# Mutating a nanobody against a Haladaptatus protein

The target is a halobacterial output domain-containing protein from Haladaptatus.

Target sequence: MTHDSSNDNETDTQTTEITYEIGEGESPSEAVVRATADLTNTPVIDLDPLYFVMDPVHLDGLFGESRRRPGHKEHSVTFSFNGCHISITRDTVVVRRQE

Starting nanobody, numbered sequentially along the chain: EVQLLESGGGEVQPGGSLRLSCAASGFLVGKHDLSWYRQAPGKQREWVSTILVKDVEIYAESVKGRFTISRDNAKNTLYLQMSSLRAEDTAVYYCAAALEPNPFEGVDRESDYAYWGQGTLVTVKP

In silico complex, binder last:
């Protein structure tokens, strides 16, 4: 009968995918966590930790500006994380909800 | 005895799709890092993609968004799903397995792969 939730759900419009630009001074591992939190509307503290899937230090090392080797092409890394498909390159994280 | 056997190659039109399979015997695909490589005529063999034991997938820039690596542990088989194929994807495709875990920065080092299949030919018509 009385049902008032007019404000609480509006910021959580269900999108299935976001493209997150990795910020200046932001590590790839931080970007993955923030982008996943944004898509899922879940506080970072409530996500499963990234180290369940991979060592964040290694991920950060692969894409660091100071560690690019001459002649290397940029790799793409893809994995499942907190119910999402993550695709990450040097500049961008794409997070997509799994079905 | 360890063996890797690729299949699924063939001719395809540009924009088409193929799925390659790599059947393994003598080891469990779920316990090793696995890669696809390819060699076009007259070119050096090049790394395409790696799947790590923890199912992290790593792709060369030239195939990102078009190719998907996967494995089926019950069938002991590695796959490469290829879509949006282009003439430059024409090559013999090989699967390979590492004895030791690969670091992220070294997944494309051929010398870390101890076992190789014989290859399957993919031809994308001009």
């Amino acid at each position: 009968m009385t049902h008032d939730s007019s404000n609480d759900n509006e910021t959580d419009t269900q999108t299935t995918e976001i493209t997150y630009e990795i910020g200046e001074g932001e590590s790839p591992s931080e970007a993955v966590v923030r982008a996943t939190a944004d898509l899922t509307n879940t506080p970072v503290i409530d996500l499963d930790p990234l180290y369940f899937v991979m060592d964040p230090v290694h991920l950060d090392g692969l894409f660091g500006e100071s560690r690019r080797r001459p002649g290397h092409k940029e790799h793409s890394v893809t994995f499942s994380f907190n119910g999402c498909h993550i695709s990450i390159t040097r500049d961008t994280v794409v997070v997509r909800r799994q079905e | 005895e360890v063996q890797l056997l690729e299949s699924g190659g063939g001719e395809v039109q540009p924009g088409g799709s193929l799925r390659l399979s790599c059947a393994a015997s003598g080891f469990l695909v779920g316990k090793h890092d696995l890669s696809w490589y390819r060699q076009a005529p007259g070119k050096q063999r090049e790394w395409v993609s790696t799947i790590l034991v923890k199912d992290v997938e790593i792709y060369a820039e030239s195939v990102k968004g078009r190719f998907t690596i996967s494995r089926d542990n019950a069938k002991n088989t590695l796959y490469l799903q290829m879509s949006s194929l282009r003439a430059e994807d024409t090559a013999v495709y090989y699967c390979a397995a590492a004895l030791e875990p690969n670091p992220f920065e070294g997944v494309d080092r051929e010398s870390d792969y101890a076992y190789w299949g014989q290859g399957t030919l993919v031809t994308v018509k001009p």

The effect of each mutation is inferred from a model's assessment of the interface, so structures and outcomes alike are computed rather than measured.

## G30S/K54G

The binder's Gly30, in CDR1, has no steady contact with the target, while its Lys54, in CDR2, rests against target Val53. In silico, G30S/K54G should lower affinity for the target relative to the starting design. The mutant cannot be placed on the target with confidence. Losing the side chain that covers Val53 is a plausible cause, though the two mutations are not tested separately. We keep the starting design.

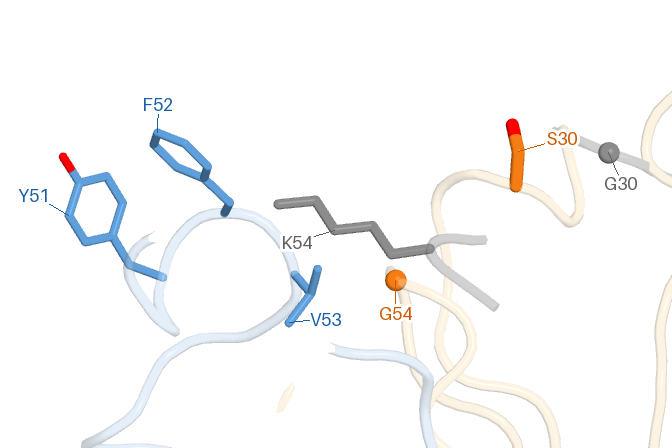
K54G and G30S with target Tyr51, Phe52 and Val53, with old side chains in gray, new ones in orange and target residues in blue. Throughout, dashed lines are the polar contacts of just the one model drawn; a bond that most other predictions lack is treated as absent in the text.

## N102L/S111E/D112N

Asn102, Ser111 and Asp112 lie in the binder's CDR3, and none touches the target consistently. The way I see it, N102L/S111E/D112N is a predicted gain for binding. The new residues make no lasting contact either, so the contacts do not explain the gain; an effect on loop shape is one possibility. This mutant becomes the best design so far, and all three mutations carry forward.

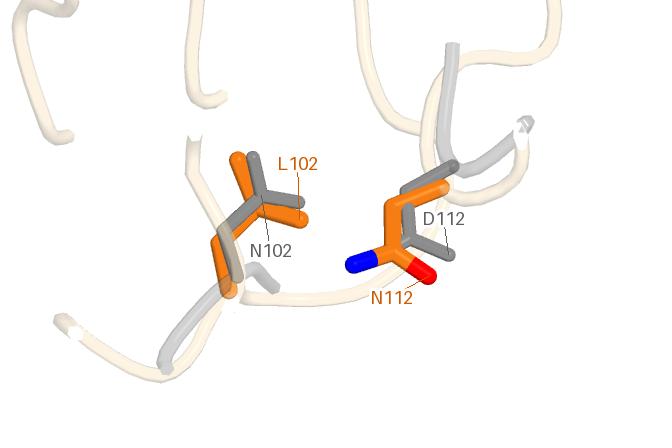
N102L and D112N, with no target residue near enough to draw.

## D108Y

Asp108, in the binder's CDR3, only grazes target His75. Here D108Y sharply lowers predicted binding. No reliable binding mode emerges. A bulky ring may not fit where the small carboxylate sits, or the charge may matter more than so light a contact suggests. Asp108 stays.

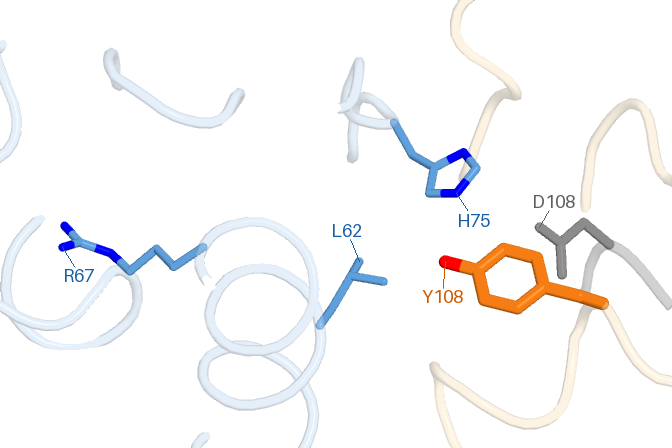
D108Y with target Leu62, Arg67 and His75.

## K54W/D55F/Y59M

In the binder's CDR2, Lys54 and Asp55 lightly touch target Val53 and Thr78, respectively, and Tyr59 shares a backbone hydrogen bond with target Ser76. The predicted affinity conferred by K54W/D55F/Y59M trails that of the best design so far by a wide margin. The complex is too uncertain for us to read contacts. Replacing neighboring charges with large aromatics could distort CDR2, but no single mutation can be blamed.

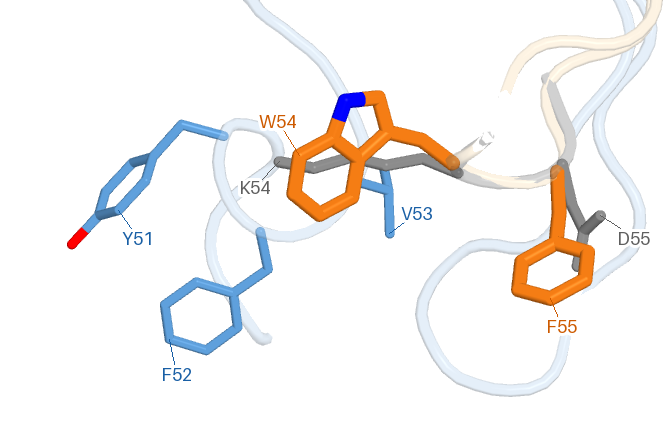
K54W and D55F, laid onto the earlier design's pose, with target Tyr51, Phe52 and Val53.

## V56P

Val56 of the binder's CDR2 makes a hydrophobic contact with target Met54. According to the model, V56P may render the binder far less potent at binding the target than the best design so far. The mutant finds no convincing position on the target. Proline restricts the backbone and lacks an amide hydrogen, so it probably disturbs the adjoining stretch of CDR2, which pairs with a target strand.

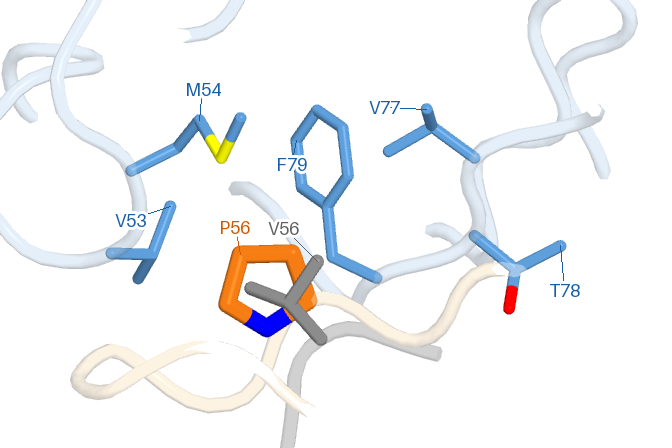
V56P with target Val53, Met54, Val77, Thr78 and Phe79.

## V56L/E57Q/F104M

Binder Val56 meets target Met54, and binder Glu57 lies against target Thr78, their backbones hydrogen-bonded. In CDR3, Phe104 nestles among target Met54, His58, Leu59 and Leu62. V56L/E57Q/F104M yields a binder that is expected to grip the target less firmly than the best design so far. Its placement is uncertain. Flexible methionine may fill that largely helical patch less well than a flat ring, although either CDR2 mutation could also contribute.

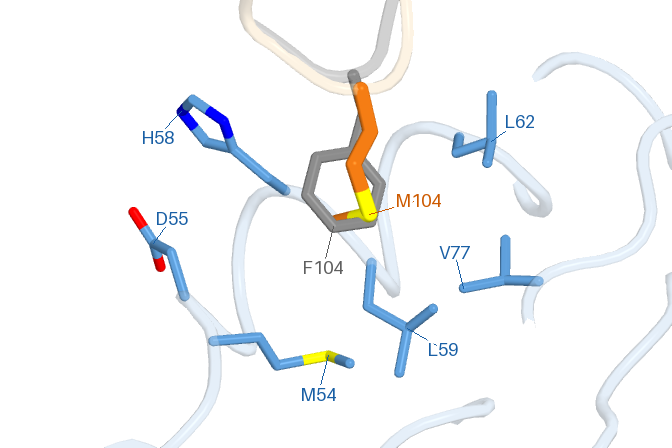
F104M with target Met54, Asp55, His58, Leu59, Leu62 and Val77.

## E57N/E105Q/D108I

Binder Glu57 pairs with target Thr78, while Glu105 and Asp108 in CDR3 brush target Arg67 and His75, respectively. In silico, E57N/E105Q/D108I should greatly lower affinity for the target. The model offers no trustworthy complex. Three negative charges disappear together, so the cause is ambiguous, but the D108Y result makes the loss of Asp108 a reasonable suspect.

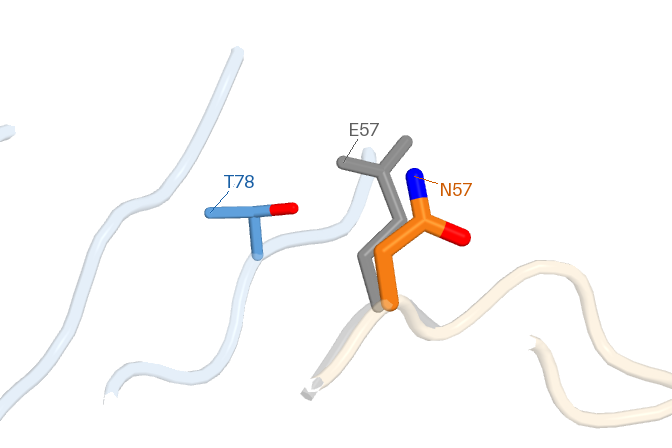
E57N with target Thr78.

## E57H

Now binder Glu57, which leans on target Thr78 and bonds to its backbone, changes alone. The way I see it, E57H is a predicted loss for binding. The binder no longer docks convincingly. Histidine can in principle form the same backbone bond, so the likely cause is its ring or the missing negative charge.

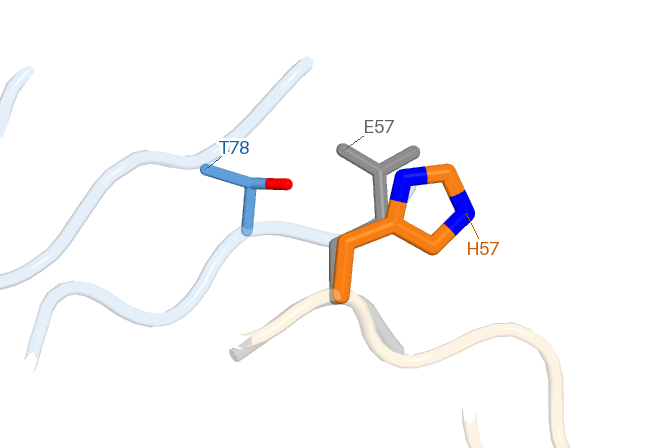
E57H beside target Thr78.

## G30S/Y59R

Binder Gly30 has no regular target partner, and binder Tyr59 pairs through its backbone with target Ser76. Here G30S/Y59R raises predicted binding. Arg59 keeps the backbone bond, Ser30 makes no steady contact, and binder Lys54 gains a hydrogen bond to the backbone of target Phe52. A long polar side chain may suit the hydroxyl-bearing face of the target strand, though Ser30 could share the credit. Both mutations carry forward.

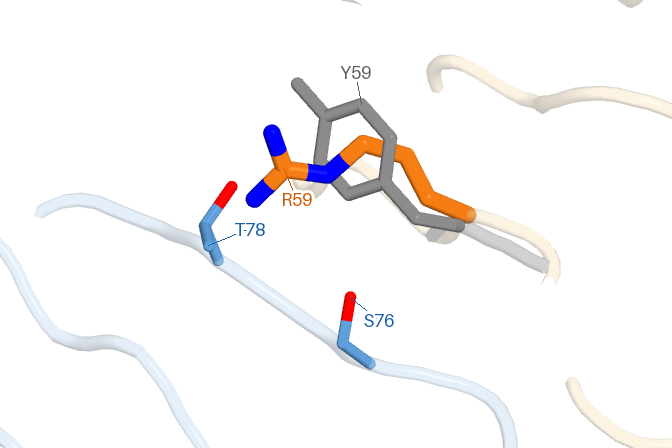
Y59R with target Ser76 and Thr78.

## E57I/R59Q/P103D

Binder Glu57 now hydrogen-bonds to target Thr78 in addition to their backbone pairing. Binder Arg59 pairs with target Ser76, and Pro103, in CDR3, skims target His58. The computed affinity conferred by E57I/R59Q/P103D about equals that of the best design so far. Both backbone bonds survive, the extra bond to Thr78 goes, and Asp103 still skims His58. Isoleucine and glutamine both sit well in strands, which may preserve the pairing, but opposing effects could also cancel. We adopt none of the three.

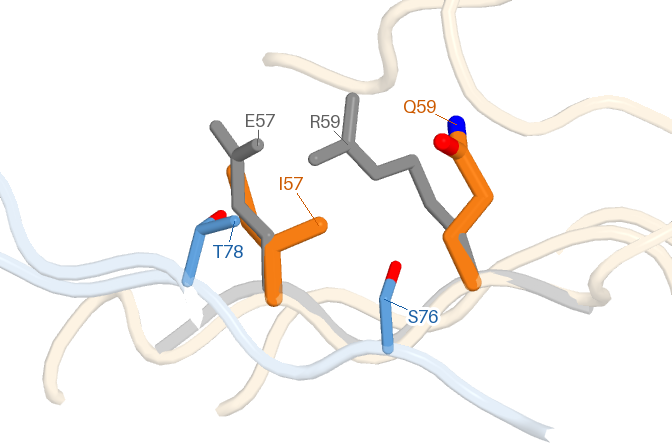
R59Q and E57I with target Ser76 and Thr78.

## R59I/P103G

Again we start from binder Arg59, paired with target Ser76, and binder Pro103, just reaching target His58. R59I/P103G may render the binder much less potent at binding the target than the best design so far, the model predicts. Ile59 retains the backbone bond, but Gly103 has no steady contact. Glycine may loosen the loop beside binder Phe104, and isoleucine may be a poor match for the polar surface near Ser76.

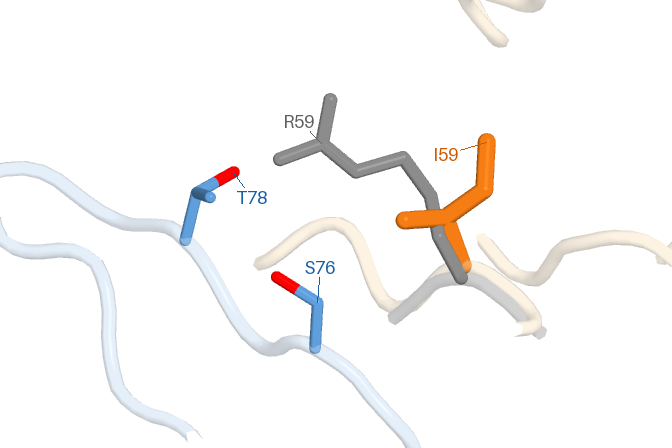
R59I with target Ser76 and Thr78.

## I58S

Ile58, in the binder's CDR2, sits against target His75 and Val77. I58S yields a binder that is predicted to grip the target far less firmly than the best design so far. No well-defined complex remains. Because this mutation comes alone, we can assign the loss to it: serine is probably too small and polar to cover Val77 as isoleucine does.

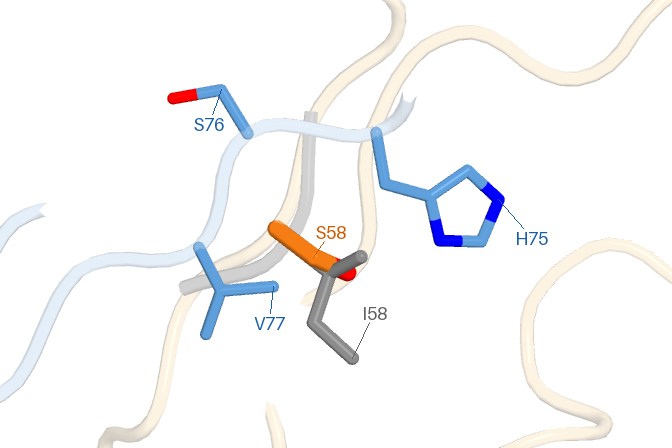
I58S with target His75, Ser76 and Val77.

## R59Y/D108I

Binder Arg59, the backbone partner of target Ser76, returns to tyrosine, and binder Asp108, at the edge of target His75, becomes isoleucine. In silico, R59Y/D108I should lower affinity for the target substantially. The binding mode is unresolved. The reversion may cost something, but notice that every mutant replacing Asp108 with a larger, more hydrophobic residue has fared very poorly.

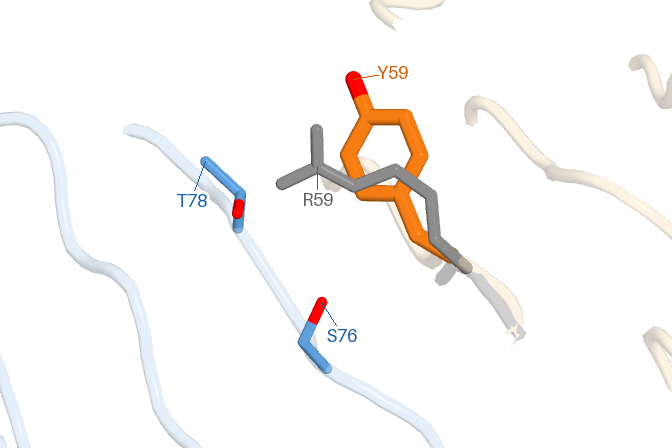
R59Y with target Ser76 and Thr78.

## E57S/P103H

Binder Glu57 hydrogen-bonds with target Thr78, and binder Pro103 makes glancing contact with target His58. The way I see it, E57S/P103H is a large loss for modelled binding. There is no dependable structure to inspect. Both positions changed without net cost in E57I/R59Q/P103D, so the particular replacements probably matter: serine may support the strand poorly, or histidine may crowd the target helix.

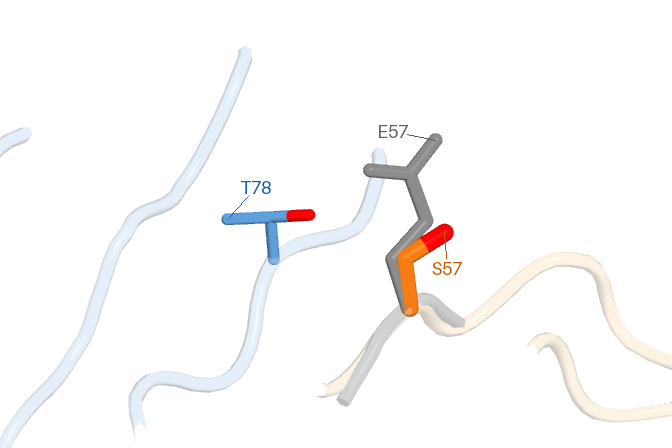
E57S with target Thr78.

## K54L/R59Y/E105G

Binder Lys54 bonds to the backbone of target Phe52 and rests on target Val53. Binder Arg59 pairs with target Ser76, and binder Glu105 grazes target Gly61 and Leu62. Here K54L/R59Y/E105G lowers computed binding. Leu54 still covers Val53, Tyr59 keeps the pairing, and Gly105 retains only a light touch on Leu62. The missing bond to Phe52, the loss of arginine or a floppier CDR3 could each contribute.

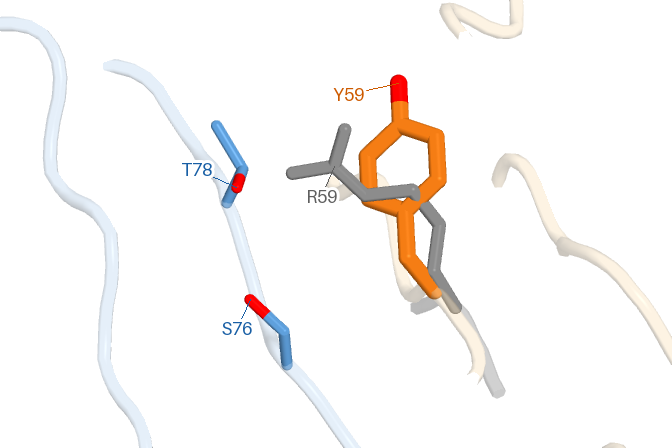
R59Y beside target Ser76 and Thr78.

## L52T

The binder's Leu52 lies in CDR2 but makes no sustained contact with the target. The predicted affinity conferred by L52T far exceeds that of the best design so far. Thr52 has no steady contact either, yet CDR3 engages more closely: Pro103 settles against target His58, and Asp108 forms a hydrogen bond to target His75. The effect therefore seems indirect, with the smaller residue perhaps giving CDR3 room to seat itself. L52T carries forward.

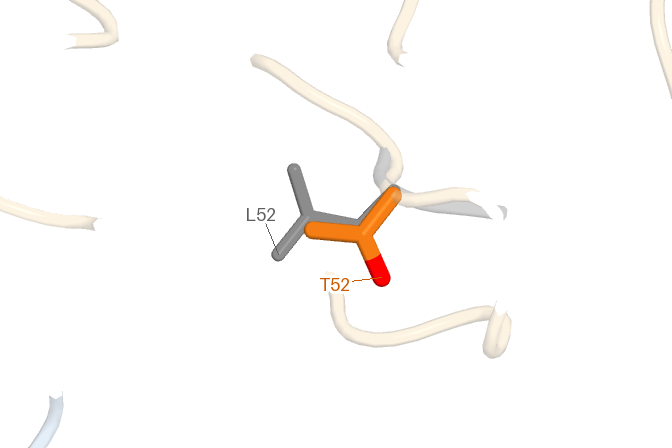
L52T, with no target residue close enough to show.

## K54N

Binder Lys54 still lies on target Val53 and bonds to the backbone of target Phe52. By prediction, K54N may leave the binder about as potent at binding the target as the best design so far. Asn54 keeps the Val53 contact, but the bond to Phe52 disappears, as does the extra bond from binder Glu57 to target Thr78. Covering Val53 may thus matter more than either bond. We retain Lys54.

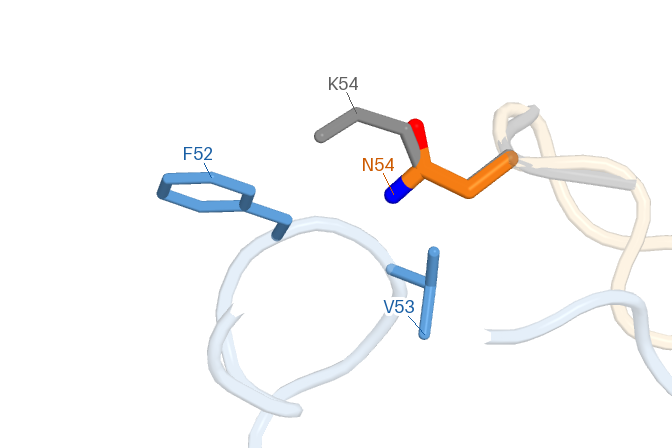
K54N with target Phe52 and Val53.

## R59L/E105H

In the best design so far, binder Arg59 hydrogen-bonds to target Thr78 as well as pairing with target Ser76, and binder Glu105 rests against target Gly61. R59L/E105H yields a binder that is expected to grip the target less firmly. Leu59 keeps only the backbone bond, and His105 merely brushes target Leu62. Leucine's side chain cannot hydrogen-bond, and histidine may fit the helix less well; either could explain the loss.

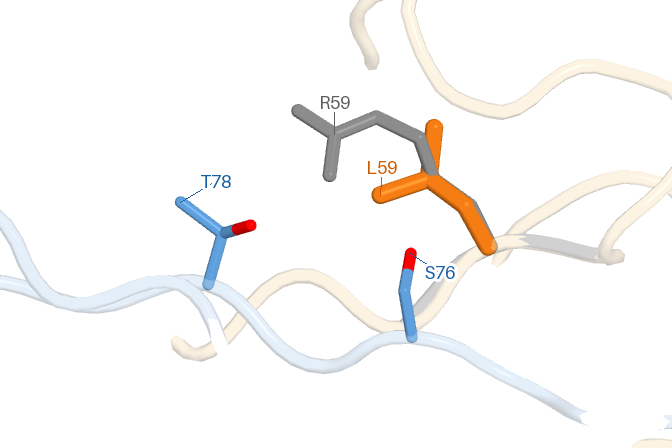
R59L with target Ser76 and Thr78.

## V56A/R59G/L102F

Binder Val56 fits against target Met54 and Phe79, binder Arg59 bonds to target Ser76 and Thr78, and binder Leu102 just reaches target His58. In silico, V56A/R59G/L102F should steeply lower affinity for the target. Ala56 only skims target Met54, Thr78 and Phe79, Gly59 keeps just the backbone bond, and Phe102 remains marginal at His58. Elsewhere, binder Glu57 loses its extra bond to Thr78, Pro103 its close fit on His58, and Asp108 its bond to target His75. Trimming two CDR2 side chains plausibly loosens the whole interface, though Phe102 may also disturb CDR3.

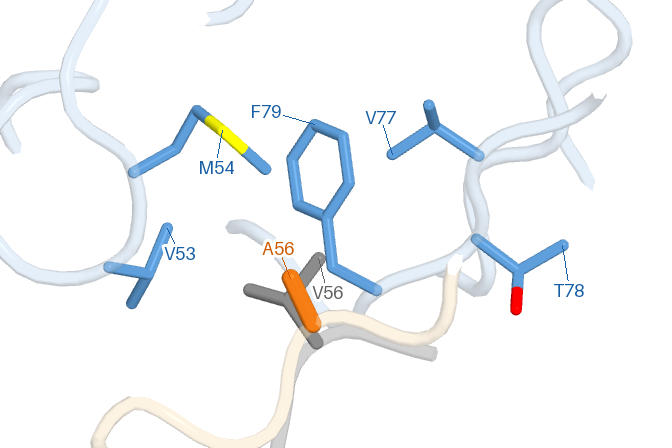
V56A with target Val53, Met54, Val77, Thr78 and Phe79.

## What this target wants from a binder

The best design overall carries G30S/L52T/Y59R/N102L/S111E/D112N. Its interface is modelled with confidence, and it is predicted to bind far better than the starting design.

Final sequence: EVQLLESGGGEVQPGGSLRLSCAASGFLVSKHDLSWYRQAPGKQREWVSTITVKDVEIRAESVKGRFTISRDNAKNTLYLQMSSLRAEDTAVYYCAAALEPLPFEGVDREENYAYWGQGTLVTVKP

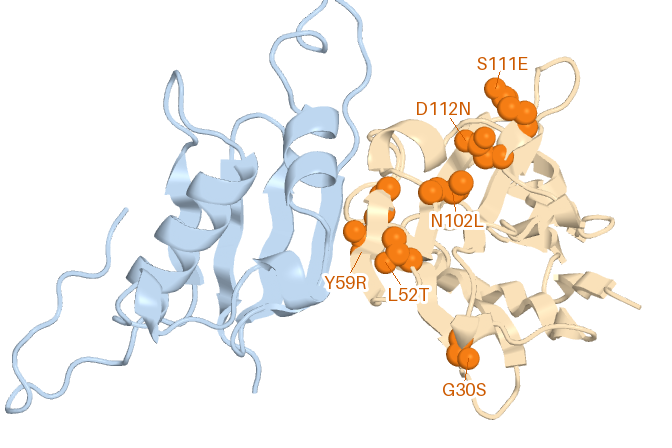
The whole final complex, with the target in pale blue, the binder in pale orange and side chains that differ from the start as orange spheres.

The predictions favor a CDR2 that runs alongside the target strand, with binder positions 57 and 59 pairing through their backbones with target Thr78 and Ser76. Glutamate at 57 and arginine at 59 serve well, although isoleucine and glutamine are tolerated in one combination. Branched hydrophobic residues supply the packing: Val56 on target Met54 and Phe79, and Ile58 on target His75 and Val77. Binder position 54 appears to need a side chain that reaches target Val53, and lysine or asparagine will do.

In CDR3, the favored arrangement puts aromatic Phe104 among target Met54, His58, Leu59 and Leu62, flanked by Pro103 and Glu105, with the small, acidic Asp108 bonded to target His75. Threonine is preferred to leucine at binder position 52, apparently because it helps this loop engage. The binder's framework residues Trp47, Glu61 and Lys64 contact target His75, Glu74 and Ser76, respectively, but their preferences are untested.

The predictions argue most directly against proline at binder position 56, histidine at 57, serine at 58 and tyrosine at 108. Less certainly, since the evidence comes from combined mutations, they discourage glycine at contact positions, large aromatics at 54 and 55, nonpolar side chains at 59 and 108, and giving up the ring at 104.